Tuning a nanobody against NusB

The starting design is a 113-residue nanobody modelled against a largely helical surface of the transcription antitermination protein NusB. All structures and binding outcomes here are computational estimates, and none has been measured.

NusB sequence: MRKVGIKSRRKARQLALEVAYRLDLLSEEVNSTCQDVLSREECDNMCREFLTVIITSLEQHIDKIDELIKDSLVNWDFDRLSYIERAIMRIAVAELLGAADVPYKVTLSEAVELAKTYSTPSAAAFINGILDNIVEKLGIKKE

Starting nanobody: DVQLQASGGGSVQAGGSLRLSCVASQNIERFVDTGWYRQVPGSQRERVALIIFGSPFYAGSVEGRFTISRDNAKNSIYLQMNNLKPEDSAVYYCRAEGSHDYWGQGTQVTVSS

The predicted pose of the binder on its target:
Amino acid sequence: MRKVGIKSRRKARQLALEVAYRLDLLSEEVNSTCQDVLSREECDNMCREFLTVIITSLEQHIDKIDELIKDSLVNWDFDRLSYIERAIMRIAVAELLGAADVPYKVTLSEAVELAKTYSTPSAAAFINGILDNIVEKLGIKKE
Amino acid sequence: DVQLQASGGGSVQAGGSLRLSCVASQNIERFVDTGWYRQVPGSQRERVALIIFGSPFYAGSVEGRFTISRDNAKNSIYLQMNNLKPEDSAVYYCRAEGSHDYWGQGTQVTVSS
């Protein structure tokens, strides 16, 4: 895995999380939300590029993303997820679908770290299990 | 568990001001979404003002009149309400969103004509 852009991509994931959270909670328009977030945060060119990849993927695939998450939930209603947990899973799946150059283990590890930061260790474990199942359903080779 | 204690409500004439406070029992810094909702009997709770990832967001009906703030050192969320109108009368609830949804007990605001 290359060192270049790790901090930029991590920042992009944090911004994508805010965007996804606000789209869900506030029913905002994606372009205006992205512009607002970018106006308030330092985001270099790599960060802007990766944010665009995640948000474009999220927008293009939102129905598939939600279906994948729903299908991986056992005895749990998708609409009963906390807004932050749903947002973390949505951006992680968007990354799996849209960022071919990122190993899936990196995507999952970053989602777990977001959950540890913004939720709980138990939520992080829950999210990891769901994303691992989605990786399998997507046919991503586990080596 | 986080417990939220809301206070500062009361009765005021239209045009008046009130300041609501919400004190958390634990560190609120970890919550990306904290703020205030209100409810009139027979209606759903509606969002009033939130701090989301450090930035304030307001319902259109209160923008320019209400100011939300957060003091992480005091584990407190505040709502300064200016130029109050009778339609602002409601029970005001503070909320913190995380892996669990935490609500305060509410504080009544009554604005008379």

Numbering runs sequentially along each chain, without an antibody scheme. The nanobody's CDR2 residues Ile52, Phe53 and Phe57 cover the target helix bearing Tyr21, Arg22 and Leu26. In CDR1, Asp33 hydrogen-bonds to target Tyr21 and Val32 touches target Tyr118, while framework Arg47 bonds to the backbone of target Leu25. CDR3 reaches the backbone of target Ser82 and Tyr83. Substitutions are always in the nanobody, and each variant is compared with its parent, the best design so far.

The first variant has aspartate in place of Glu29 (CDR1, no steady contact), tryptophan in place of Phe53 (on target Leu17, Glu18, Tyr21 and Tyr118) and tyrosine in place of Ser55 (CDR2, hydrogen-bonded to target Arg40). It is predicted to bind more strongly and becomes the parent. Tyr55 loses the hydrogen bond, but Trp53 also reaches target Ile84, so its larger ring may fill the site better.

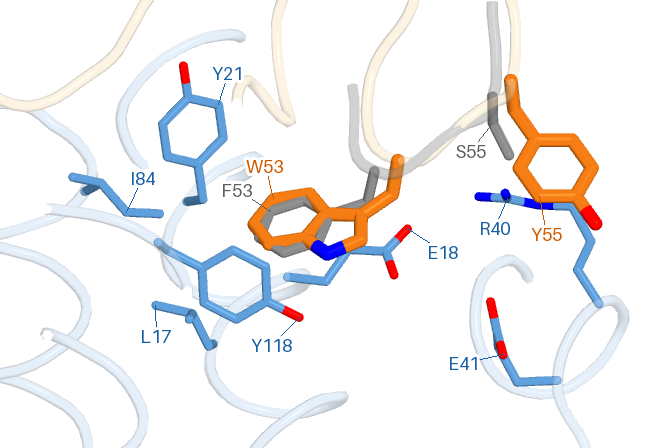
Trp53 and Tyr55 near target Tyr21, Arg40 and Ile84, with old side chains gray, new ones orange and target residues blue. Dashes in these pictures mark polar contacts in a single prediction; the text follows the consensus of the predictions, so the two can differ.

Next come leucine in place of Arg30 (CDR1, grazing target Thr117 and Tyr118) and isoleucine in place of Phe57 (on target Arg22 and Leu26). In the model, this leaves a worse binder. Ile57 keeps both partners, but Leu30 has none and Ile52 loses target Leu26, suggesting looser packing.

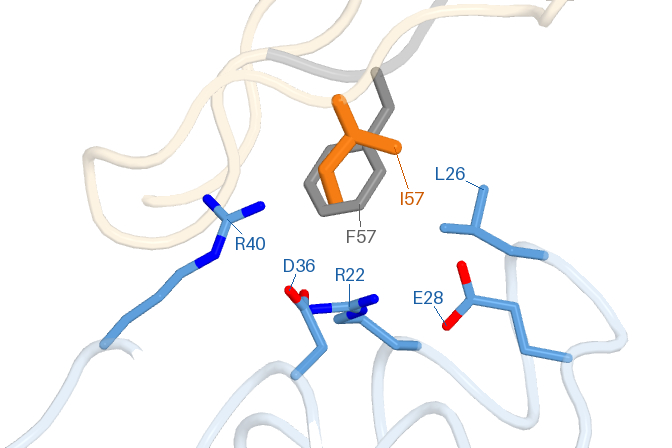
Isoleucine in place of Phe57, near target Arg22 and Leu26.

Another variant puts asparagine in place of Tyr55 (on target Arg40) and, in CDR3, aspartate in place of Glu97 (on target Tyr21 and Tyr83) and leucine in place of Gly98 (grazing target Ser82 and Ile84). Its predicted binding is about level with the parent, which stays. Asn55 and Leu98 hydrogen-bond to target Arg40 and Ser82, perhaps offsetting Asp97's faded contacts.

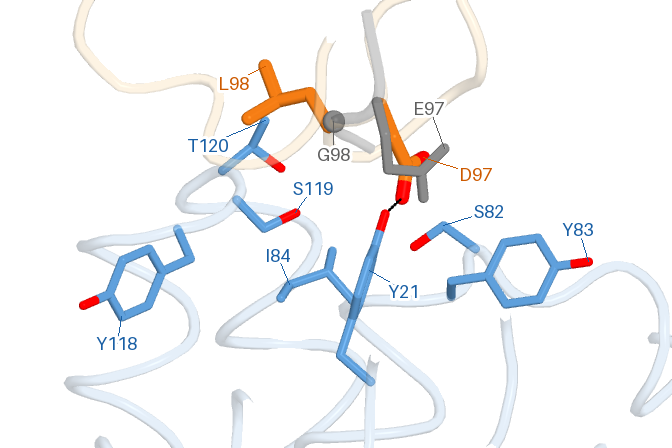
Leu98 and Asp97 near target Ser82, Tyr83 and Ile84.

Now take valine in place of Gly98 and proline in place of Ser99, two residues that only brush the target around Ser82. Computed binding improves, and both are carried forward. Val98 meets target Tyr21, Ile84 and Tyr118, and Pro99 rests on that last ring. Covering this hydrophobic patch with a stiffer loop plausibly outweighs Glu97's lost backbone bond.

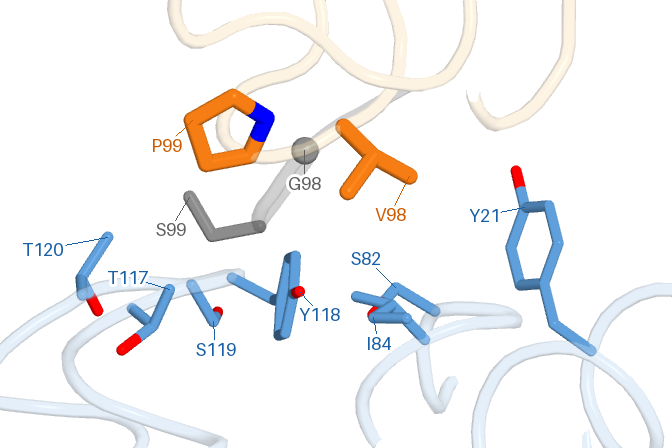
Val98 and Pro99 near target Tyr21, Ile84 and Tyr118.

On this parent go tyrosine in place of Trp53 (on target Glu18, Tyr21 and Tyr118), leucine in place of Val98 (on the hydrophobic patch) and leucine in place of His100 (CDR3, on target Thr120). Predicted binding is far weaker. Tyr53 keeps only target Glu18, Leu98 only target Tyr118, and Leu100 nothing. Uncovering target Tyr21 is a likely cost.

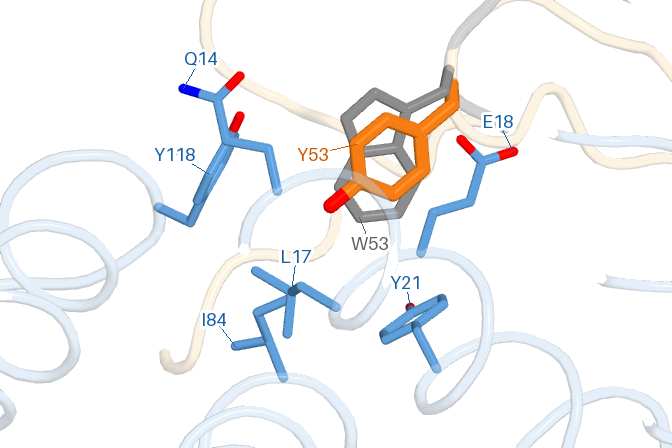
Tyrosine in place of Trp53, near target Glu18, Tyr21 and Tyr118.

The next has glutamate in place of Asp33 (bonded to target Tyr21), methionine in place of Ile52 (on target Tyr21 and Leu26) and isoleucine in place of Val98 (on the patch). The model makes this a much worse binder. Glu33 and Met52 gain contacts, but Ile98, Pro99 and His100 lose theirs, as though the extra bulk displaces CDR3.

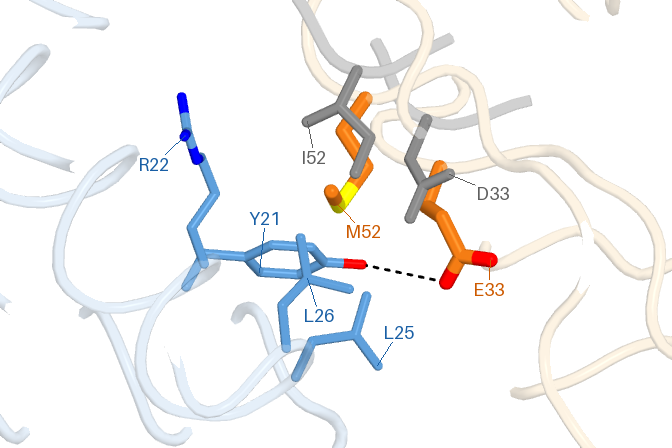
Met52 and Glu33 near target Tyr21, Leu25 and Leu26.

Consider alanine in place of Asp33, histidine in place of Trp53 and lysine in place of Tyr55, where the first two touch target Tyr21 and the third target Arg40. The result is expected to bind far less well than the parent. No reliable binding position emerges, so contacts cannot show which substitution matters.

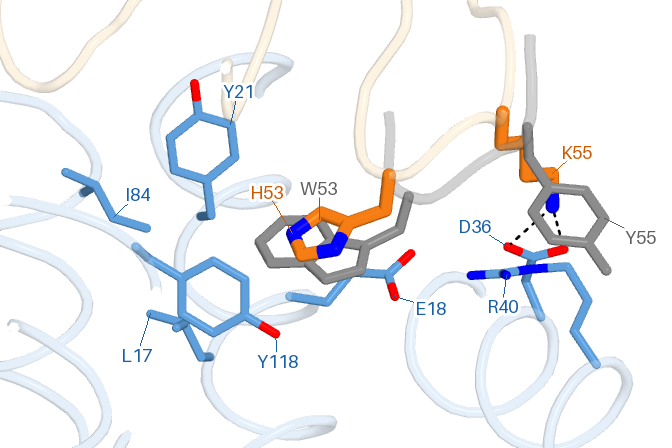
His53 and Lys55 near target Tyr21, Asp36 and Arg40.

With glutamate in place of Phe57 (on target Arg22 and Leu26) and phenylalanine in place of Glu97 (grazing target Tyr21 and Tyr83), modelled binding is heavily impaired. Glu57 forms a salt bridge with target Arg22 but sits near the acidic Glu28 and Asp36, which probably repel it. Phe97 takes up target Tyr21 while Val98 loses it.

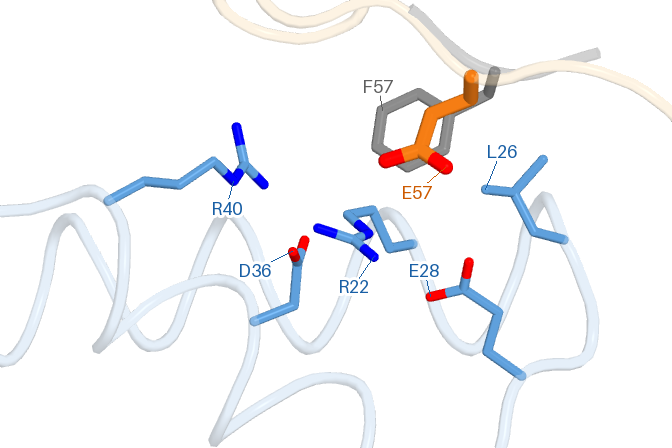
Glutamate in place of Phe57, near target Arg22, Glu28 and Asp36.

Within CDR2, try valine in place of Leu50 (grazing target Leu25 and Leu26), tryptophan in place of Tyr55 (on target Arg40) and methionine in place of Phe57. This is predicted to bind much more weakly. Met57 lacks the old ring's contact with target Leu26, and Val98 loses target Tyr21 and Ile84, suggesting the disturbance spreads across loops.

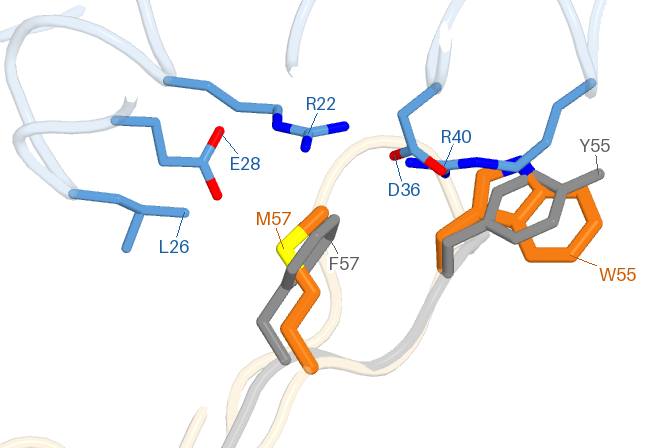
Met57 and Trp55 near target Arg22, Leu26 and Arg40.

The same loop then takes lysine in place of Leu50, leucine in place of Ile52 and leucine in place of Phe57, all originally beside target Leu26. In the model the binder is far worse, and its placement is uncertain. A charge beside the target's leucines may be unwelcome, but no contacts confirm that.

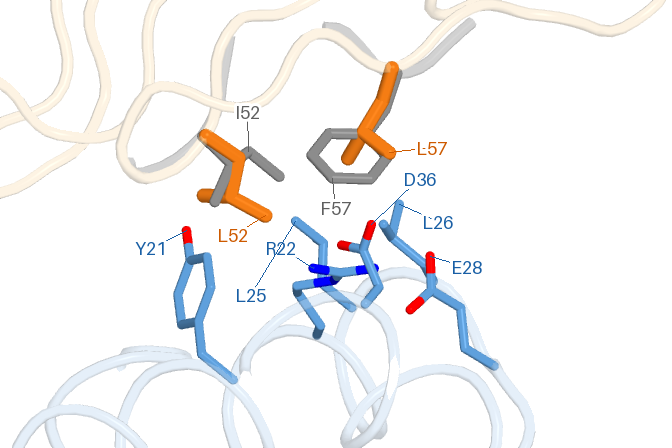
Leu52 and Leu57 near target Tyr21, Arg22 and Leu26.

Another combines valine in place of Leu50 (grazing target Leu25 and Leu26), threonine in place of Ile52 (on target Tyr21 and Leu26) and alanine in place of Pro99 (on target Tyr118). Predicted binding is well below the parent's. Thr52 reaches only target Leu25, Ala99 hardly touches anything, and Arg47 loses its backbone bond. The smaller side chains probably leave hydrophobic surface uncovered.

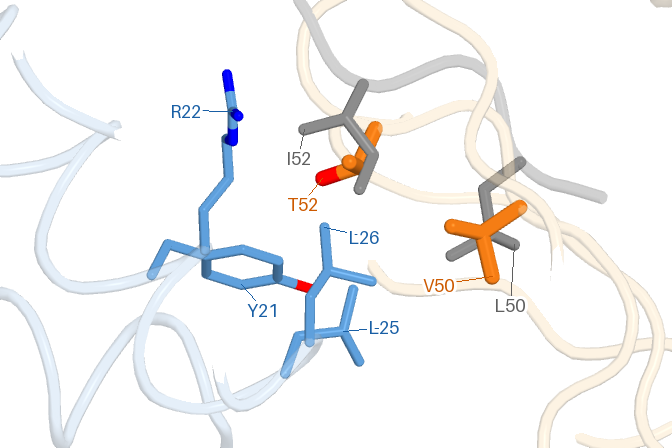
Thr52 and Val50 near target Tyr21, Leu25 and Leu26.

Next are lysine in place of Tyr55 (on target Arg40), aspartate in place of Glu97 (little contact) and phenylalanine in place of His100 (on target Thr120). Computed binding improves, making this the parent. Phe100 keeps its predecessor's contact, Asp97 stays peripheral, and Trp53's backbone bonds to target Arg40. Lys55 forms a salt bridge with target Asp36, a plausible gain despite the nearby positive Arg22, though it is not tested alone.

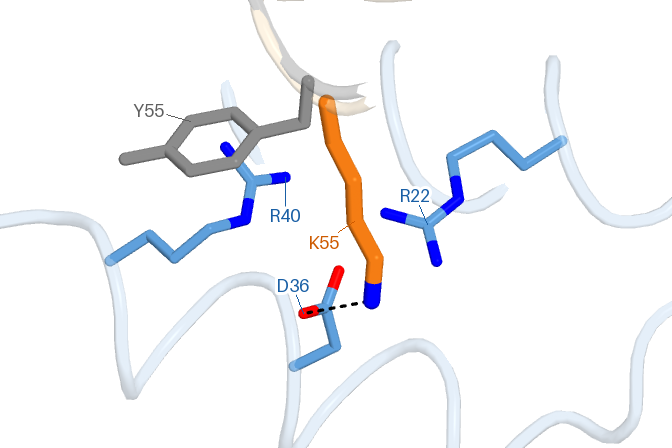
Lysine in place of Tyr55, near target Arg22, Asp36 and Arg40.

Then come tryptophan in place of Val32 and phenylalanine in place of Val98, both valines having touched target Tyr118. Predicted binding is far weaker. Trp32 spreads onto target Tyr21 and Ile84 while Phe98 loses both, so the rings seem to compete for one space.

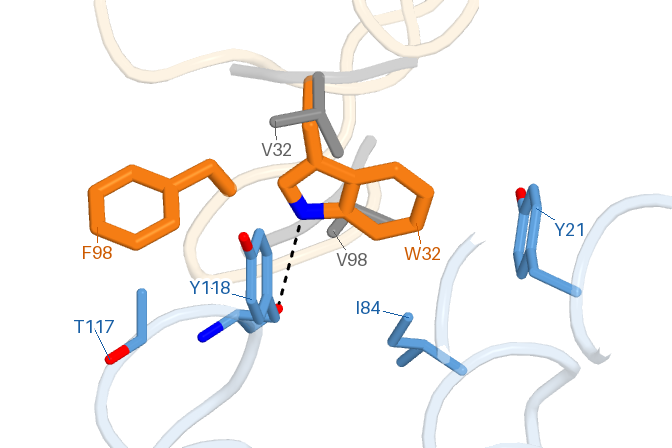
Phe98 and Trp32 near target Tyr21, Ile84 and Tyr118, with the old binder laid onto the new pose.

The following variant has lysine in place of Arg30 (now bonded to the backbone of target Thr117), serine in place of Asp33 (bonded to target Tyr21) and glutamine in place of Leu50 (grazing target Leu25 and Leu26). The model rates it a much worse binder. Ser33 keeps its hydrogen bond, while Lys30 and Gln50 lack steady contacts. These modest changes do not fully explain the drop.

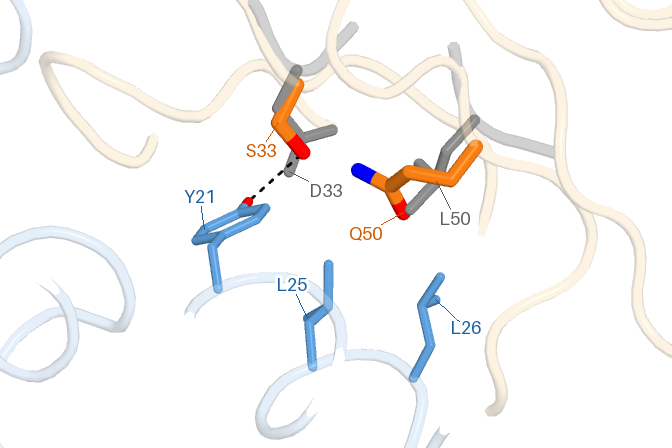
Ser33 and Gln50 near target Tyr21, Leu25 and Leu26.

Take threonine in place of Asp33 (on target Tyr21), with serine in place of Ile52 and aspartate in place of Phe57 (both on target Arg22 and Leu26). Expected binding is far inferior to the parent's. Thr33 keeps the hydrogen bond, but Ser52 scarcely reaches the helix and Asp57 lies near target Glu28, suggesting lost packing plus repulsion.

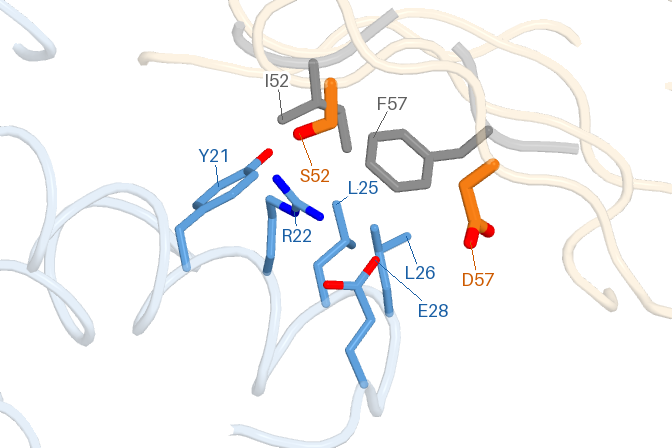
Ser52 and Asp57 near target Arg22, Leu26 and Glu28.

With lysine in place of Val32 and arginine in place of Trp53 (both on target Tyr118), plus leucine in place of Phe57 (on target Arg22 and Leu26), predicted binding is severely impaired. The model finds no dependable arrangement, perhaps because two charges now face a hydrophobic patch.

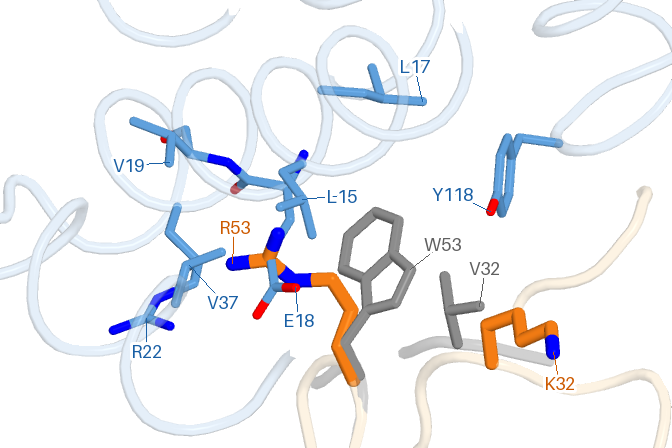
Arg53 and Lys32 near target Leu17, Glu18 and Tyr118, with the variant laid onto the earlier design's pose.

Another has tyrosine in place of Arg30 (bonded to target Thr117), leucine in place of Asp33 (bonded to target Tyr21) and arginine in place of Lys55 (paired with target Asp36). It is predicted to bind more weakly. Both CDR1 hydrogen bonds vanish, a likely cost, and Arg55 keeps the salt bridge but approaches the like charge of target Arg40.

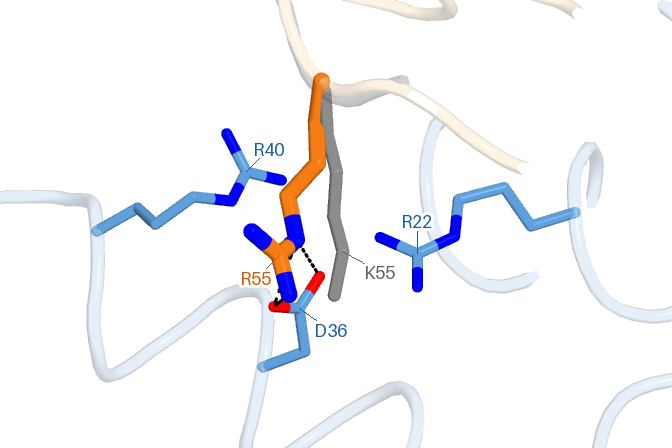
Arginine in place of Lys55, near target Asp36 and Arg40.

Try also phenylalanine in place of Trp53 (on target Glu18, Tyr21 and Tyr118), arginine in place of Lys55 (paired with target Asp36) and threonine in place of Val98 (on the patch). In the model this binds far worse. Phe53 still packs, but Arg55 sits near both target Arg22 and Arg40, and Thr98 only skims target Tyr118. Threonine has valine's shape, so its hydroxyl may be the mismatch.

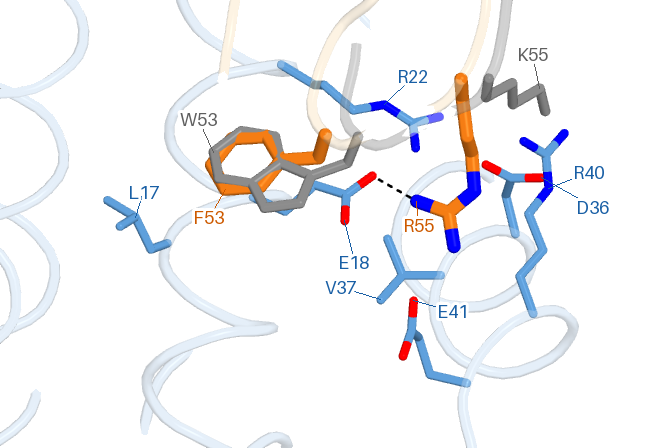
Phe53 and Arg55 near target Glu18, Arg22, Asp36 and Arg40.

The best design is therefore the parent carrying Asp29, Trp53, Lys55, Asp97, Val98, Pro99 and Phe100. It is predicted to bind far better than the start, with a confidently modelled interface.

Final nanobody: DVQLQASGGGSVQAGGSLRLSCVASQNIDRFVDTGWYRQVPGSQRERVALIIWGKPFYAGSVEGRFTISRDNAKNSIYLQMNNLKPEDSAVYYCRADVPFDYWGQGTQVTVSS

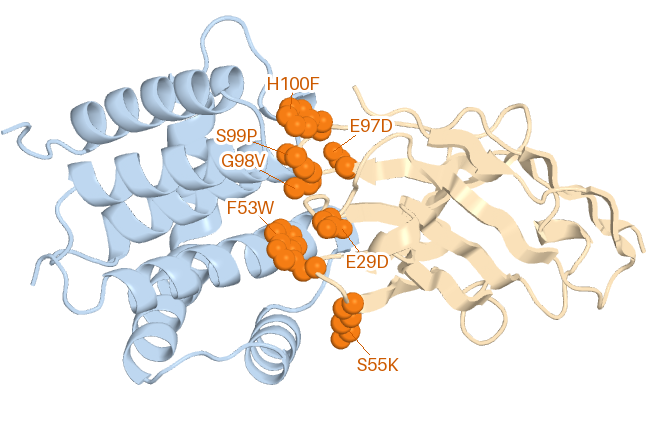
The final complex, with the target pale blue, the binder pale orange and side chains that differ from the start as orange spheres.

Since substitutions came in groups, individual preferences are inferences. The predictions favor covering target Tyr21, Ile84 and Tyr118 with a large aromatic at nanobody position 53, compact valines at 32 and 98, and proline at 99. They favor hydrophobic Ile52 and Phe57 over target Arg22 and Leu26, and a ring at 100 against target Thr120. The favored polar contacts run from Asp33 to target Tyr21, from Arg30 and Arg47 to the target backbone, and from Lys55 to target Asp36. They argue against extra bulk or polarity at 98, small polar residues at 52, positive charges facing the hydrophobic patch, and acids at 57 beside target Glu28.